The nanobody covered a largely helical surface of bacterial adenosylcobinamide kinase, where exposed nonpolar side chains lay among charged residues and flanking loops. Every structure and binding outcome described here came from computation, and none from measurement.

Target sequence: MDGAAGSGRRLVFVLGGARSGKSAFAQRLCESLAGGGLYLATARALDDEMRERIRRHRSSRSERWTTVEEPLRVVEVLEETDAPVVLLDCLTLWLSNLLGAGLDDRAAAGEAERLVRLFGDDAAAHGPPQTVVAVSNEVGLGIVPENALARRFRDLAGSVNRTVAAAAHEVHFIAAGLPVRLK

Starting nanobody: QVQLVESGGGLVQAGGSLRLSCAASGNINAEKRVGWYRQTPGSQRELVATIEFIGFIIAGNTNYVDSVKGRFTISGDNAKNTVYLQMSSLKPEDTAVYYCNLNVHGSDVDLDYDYWGQGTQVTVSS

Residues are numbered sequentially along each chain, without an antibody numbering scheme. All mutations were made in the binder.

## Variant 1

Ile54 to Val, Leu102 to Tyr and Leu111 to Pro were combined. In CDR2, Ile54 lay against target Thr92 and Leu93, with a backbone hydrogen bond to Ser96. In CDR3, Leu102 grazed target Leu46, and Leu111 met target Ile54 and His57. Predicted binding held, and the starting design stayed. Val54 kept only Thr92, Pro111 only His57, and Tyr102 had no stable partner. New contacts from binder Asp108 to target Gly21 and Lys22 may have compensated.

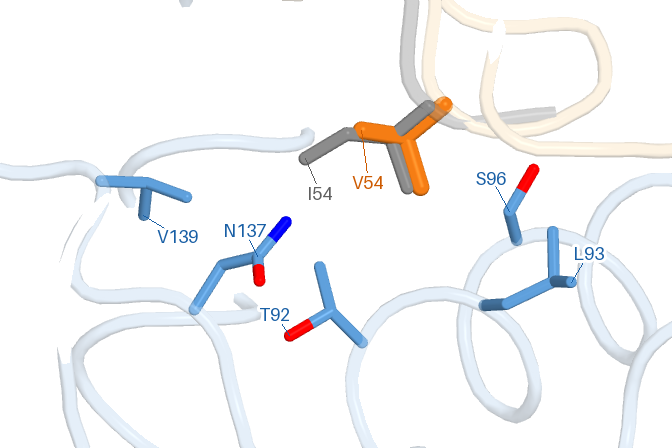
Ile54 to Val near target Thr92, Leu93 and Ser96, with the old side chain gray, the new one orange and target residues blue. Only one of the repeated predictions is pictured each time, with dashes for its possible hydrogen bonds; the text counts only contacts that most of the models share.

## Variant 2

Ala30 to Lys replaced a CDR1 residue that brushed target Leu46 and Leu93. Against the starting design, this variant ranked lower for predicted binding and was dropped. It could not be placed reliably, but a long, charged side chain plausibly suited this nonpolar spot poorly.

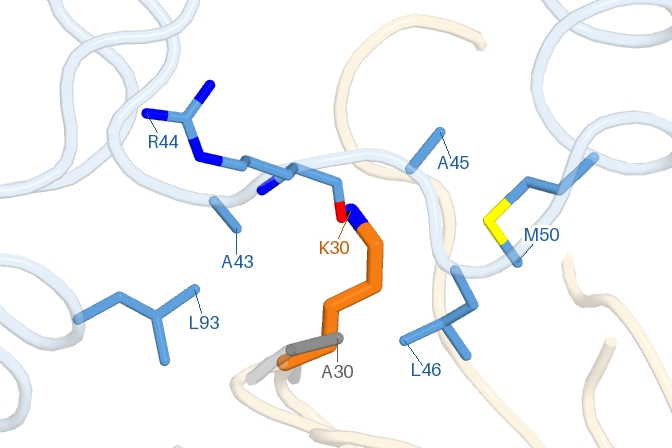
Ala30 to Lys near target Leu46, Met50 and Leu93.

## Variant 3

Asn29 to Phe was paired with Phe56 to Ile. Asn29 (CDR1) hydrogen-bonded to target Asn97, while Phe56 (CDR2) covered Ser96, Leu99 and Gly100. The pair was modelled as affinity-neutral and was not retained. Phe29 packed against target Arg44, Pro71 and Asn97 and formed a backbone-to-backbone hydrogen bond with Arg44, whereas Ile56 reached only Gly100. A gain and a loss may have cancelled.

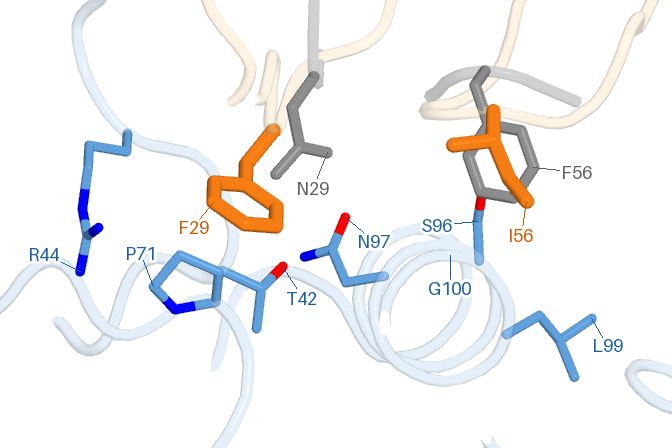
Asn29 to Phe and Phe56 to Ile near target Arg44, Pro71, Asn97 and Gly100.

## Variant 4

Ala30 to Gly removed the methyl group beside target Leu46 and Leu93. Predicted affinity went down, and alanine stayed. No dependable binding geometry emerged. Given the lysine result, the position seemed to need a small side chain that fills space without loosening the loop.

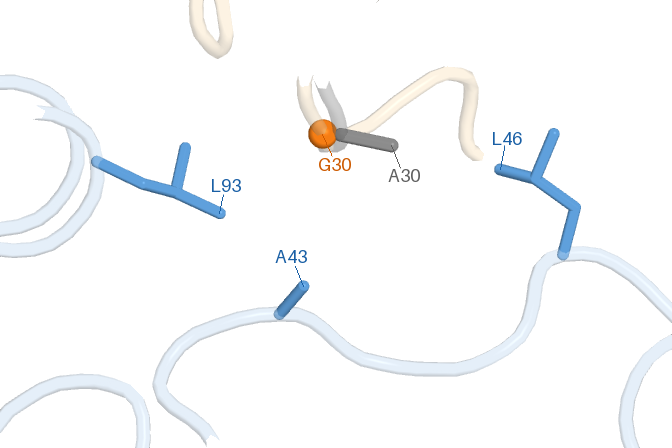
Ala30 to Gly near target Ala43, Leu46 and Leu93.

## Variant 5

Asp112 to Glu lengthened a CDR3 residue that formed a salt bridge with target Arg19 and a backbone hydrogen bond to Arg53. Binding was predicted to hold, so the starting design stood. Glu112 lost the hydrogen bond but preserved the salt bridge, suggesting that charge mattered more than length.

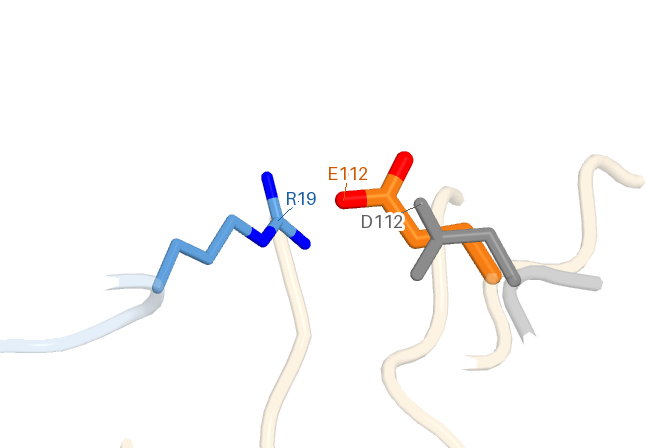
Asp112 to Glu beside target Arg19.

## Variant 6

Gly55 to Asp, His105 to Phe and Tyr113 to Phe were made together. Gly55 (CDR2) skimmed target Leu93 and Ser96. In CDR3, His105 packed against and hydrogen-bonded to target Arg19, and Tyr113 rested on Met50 and Arg53. The variant ranked below the starting design for computed binding and was discarded. Its placement was uncertain. Charge near Leu93 or the loss of polar ring groups could have contributed, but the mutations were not separated.

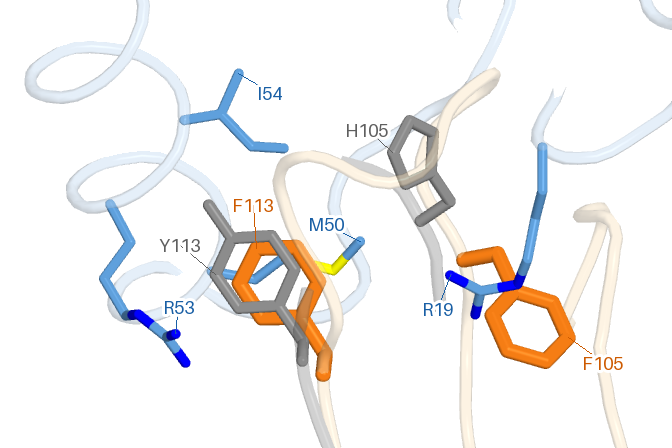
Tyr113 to Phe and His105 to Phe near target Arg19, Met50 and Arg53.

## Variant 7

This variant carried Gly55 to Asn, Ile58 to Leu and Asn103 to Gln. Gly55 lay lightly against target Leu93 and Ser96, Ile58 (CDR2) grazed Asn147 and Ala150, and Asn103 (CDR3) hydrogen-bonded to Arg19. The combination sharply reduced predicted affinity and was rejected. No trustworthy complex was obtained. Both variants replacing Gly55 fared poorly, hinting that the loop needed glycine's compactness or flexibility, though neither isolated it.

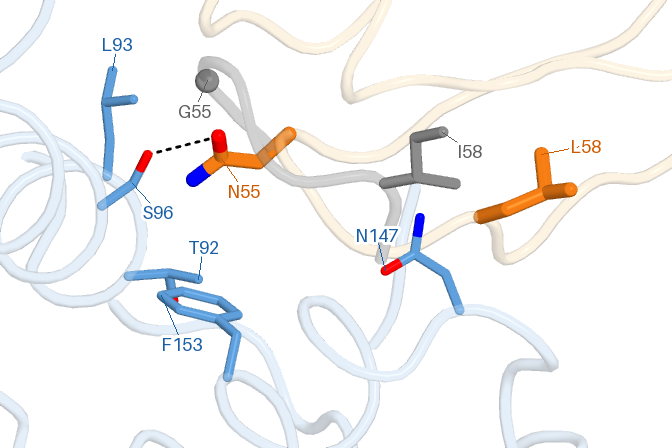
Gly55 to Asn and Ile58 to Leu near target Leu93, Ser96 and Asn147.

## Variant 8

Asn29 to Tyr replaced the hydrogen-bond partner of target Asn97. Predicted affinity went up, making this the best design so far. Tyr29 packed against target Pro71 and Asn97, and its backbone bonded to that of Arg44. The ring's broader contact apparently outweighed the loss of the binder's Phe56 contact with Leu99 and His105 bond to Arg19. Phe29 had sat similarly, so Ile56 may have masked a benefit in variant 3.

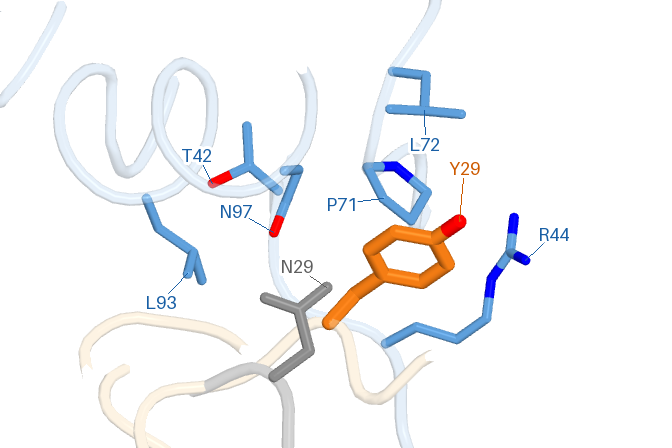
Asn29 to Tyr near target Arg44, Pro71 and Asn97.

## Variant 9

Tyr115 to Ala truncated a CDR3 residue that lay against target Leu46 and Asp47 and hydrogen-bonded to Asp47. Modelled binding worsened, and tyrosine was kept. The complex was poorly defined, but alanine could presumably replace neither the ring's packing nor the hydroxyl's bond.

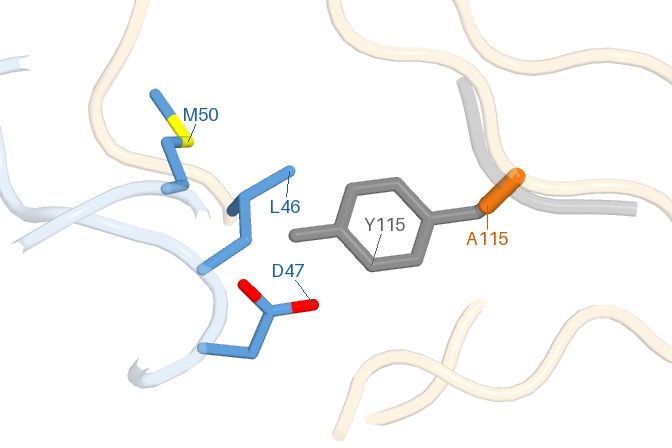
Tyr115 to Ala near target Leu46, Asp47 and Met50.

## Variant 10

Ile54 to Leu accompanied Ser107 to Thr and Leu111 to Thr. Binder Ile54 contacted target Leu93 and Ser96, Ser107 (CDR3) brushed Asp89, and Leu111 leaned on His57. The variant ranked level with the best design so far for predicted binding and was not adopted. Leu54 added target Thr92 and Phe153, and Thr107 met Ala43. However, Thr111 only skimmed Arg53 and binder Val104 lost Met50, possibly offsetting those gains.

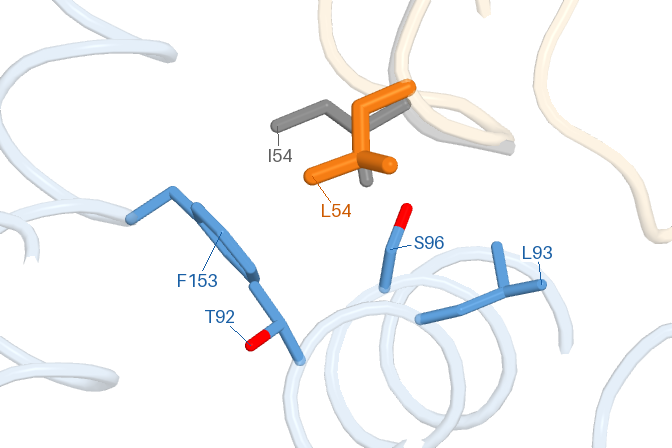
Ile54 to Leu near target Thr92, Leu93, Ser96 and Phe153.

## Variant 11

Lys32 to Phe was combined with Ile58 to Leu. Lys32 (CDR1) had no persistent target contact, and Ile58 grazed target Ala150. The pair enhanced predicted affinity and was carried forward. Leu58 made a backbone hydrogen bond to target Asn147, binder Tyr29 gained Ala43, and Phe56 regained Leu99. Phe32 found no stable partner, so any effect from it was probably indirect. Leu58 alone seemed unlikely to explain variant 7.

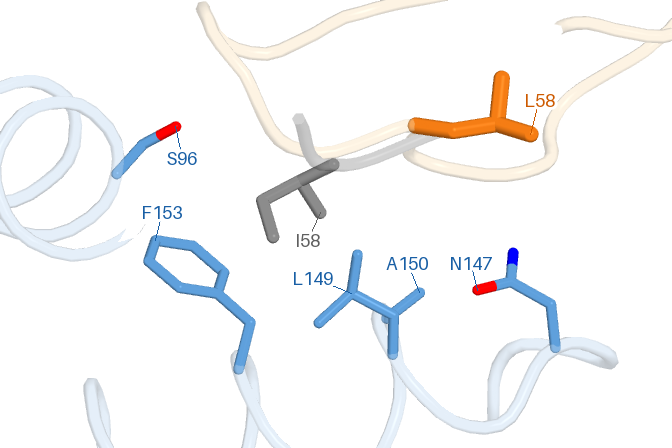
Ile58 to Leu near target Asn147, Leu149 and Ala150.

## Variant 12

Val34 to Met, near CDR1, was joined by Asn103 to Asp and Gly106 to Ile in CDR3. None of the old residues consistently touched the target at this stage. Computed affinity rose, giving a new best design so far. Only Ile106 made direct contact, against target Met50 and Ile54. Binder Asp108 also gained a backbone hydrogen bond to Gln27 and a salt bridge with Arg61, while Leu111 shifted from target Ile54 to His57. Covering the nonpolar helix face was a plausible, though unisolated, cause.

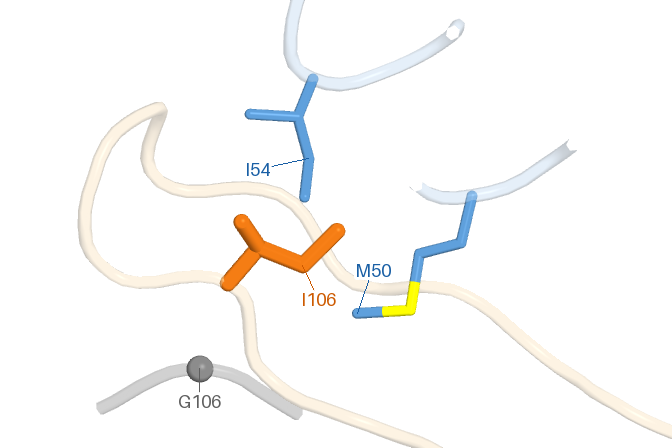
Gly106 to Ile beside target Met50 and Ile54.

## Variant 13

Ser107 to Asp and Asp112 to Gly moved a negative charge along CDR3. Ser107 had hydrogen-bonded to target Asp89, and Asp112 had paired with Arg19. Predicted binding worsened, and neither mutation was kept. Asp107 bonded to target His57 and Arg58 but sat near the like-charged Asp89. Gly112 made only a backbone bond to Arg53, with binder Asp110 taking over Arg19. Binder Asp108 exchanged Gln27, Tyr39 and Arg58 for Arg19 and Lys22. Repulsion and this rearrangement probably outweighed the new pairings.

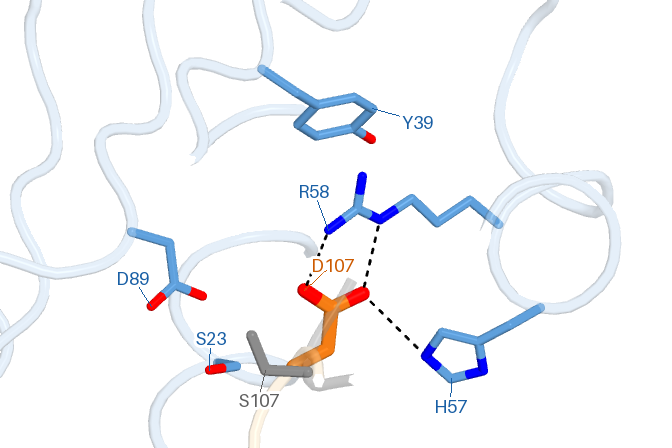
Ser107 to Asp near target His57, Arg58 and Asp89.

## Variant 14

Ile28 to Leu, Ala30 to Ser and Val104 to Tyr were introduced together. Ile28 (CDR1) touched target Leu46, Ala30 skimmed Ala43 and Leu93, and Val104 (CDR3) covered Leu46 and Met50. The variant ranked far below the best design so far for predicted binding and was set aside. Those contacts survived, and Tyr104 added a hydrogen bond to the target's Arg44 backbone. Binder Tyr29 lost Ala43 and Ile54 lost Thr92, perhaps through crowding, but the contacts did not explain so large a drop.

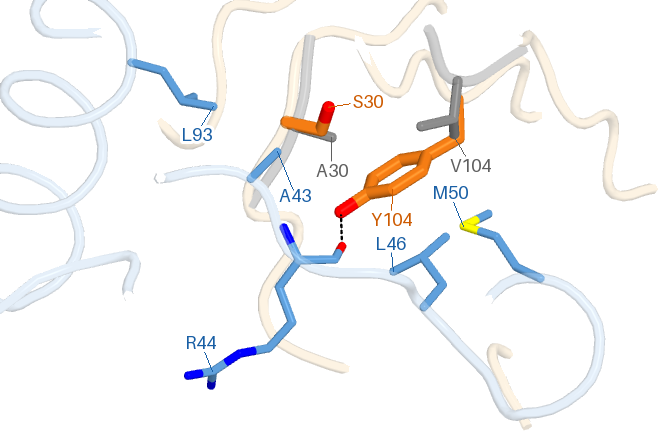
Val104 to Tyr and Ala30 to Ser near target Arg44, Leu46, Met50 and Leu93.

## Variant 15

Tyr113 to Pro replaced a ring that spanned target Glu49, Met50 and Arg53 and hydrogen-bonded to Glu49. The mutation reduced modelled affinity and was not retained. Pro113 reached only Met50, and binder Asp108 lost its bond to Gln27. Lost coverage and a constrained backbone were likely causes.

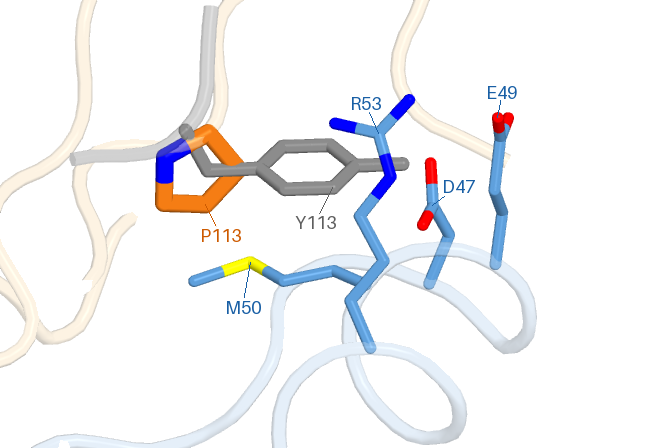
Tyr113 to Pro near target Glu49, Met50 and Arg53.

## The final design

Variant 12 was the best overall, carrying Tyr29, Phe32, Met34, Leu58, Asp103 and Ile106. Its predicted binding far exceeded that of the starting design, and its interface was modelled with confidence.

Final nanobody: QVQLVESGGGLVQAGGSLRLSCAASGNIYAEFRMGWYRQTPGSQRELVATIEFIGFILAGNTNYVDSVKGRFTISGDNAKNTVYLQMSSLKPEDTAVYYCNLDVHISDVDLDYDYWGQGTQVTVSS

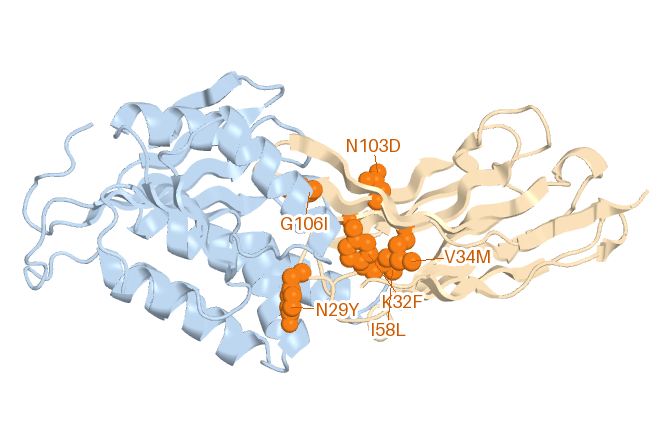
The final complex, with the target pale blue, the binder pale orange and side chains differing from the start as orange spheres.

The predictions favored nonpolar coverage of two target patches: Leu46, Met50 and Ile54 by binder Ile28, Val104 and Ile106, and the surface around Leu93, Leu99, Leu149 and Phe153 by binder Ile54, Phe56 and Ile57. They favored tyrosine at binder position 29, against target Pro71 and Asn97, and at 113 and 115, where it both packed and bonded to Glu49 and Asp47. Acidic binder residues suited position 108, facing Arg58 and Arg61, and 112, facing Arg19, while neutral Ser107 suited target Asp89.

The predictions disfavored replacing binder Ala30 or removing the rings at 113 and 115. On weaker evidence from combined mutations, they also argued against a side chain at 55, a bulky residue at 104 and a negative charge beside target Asp89.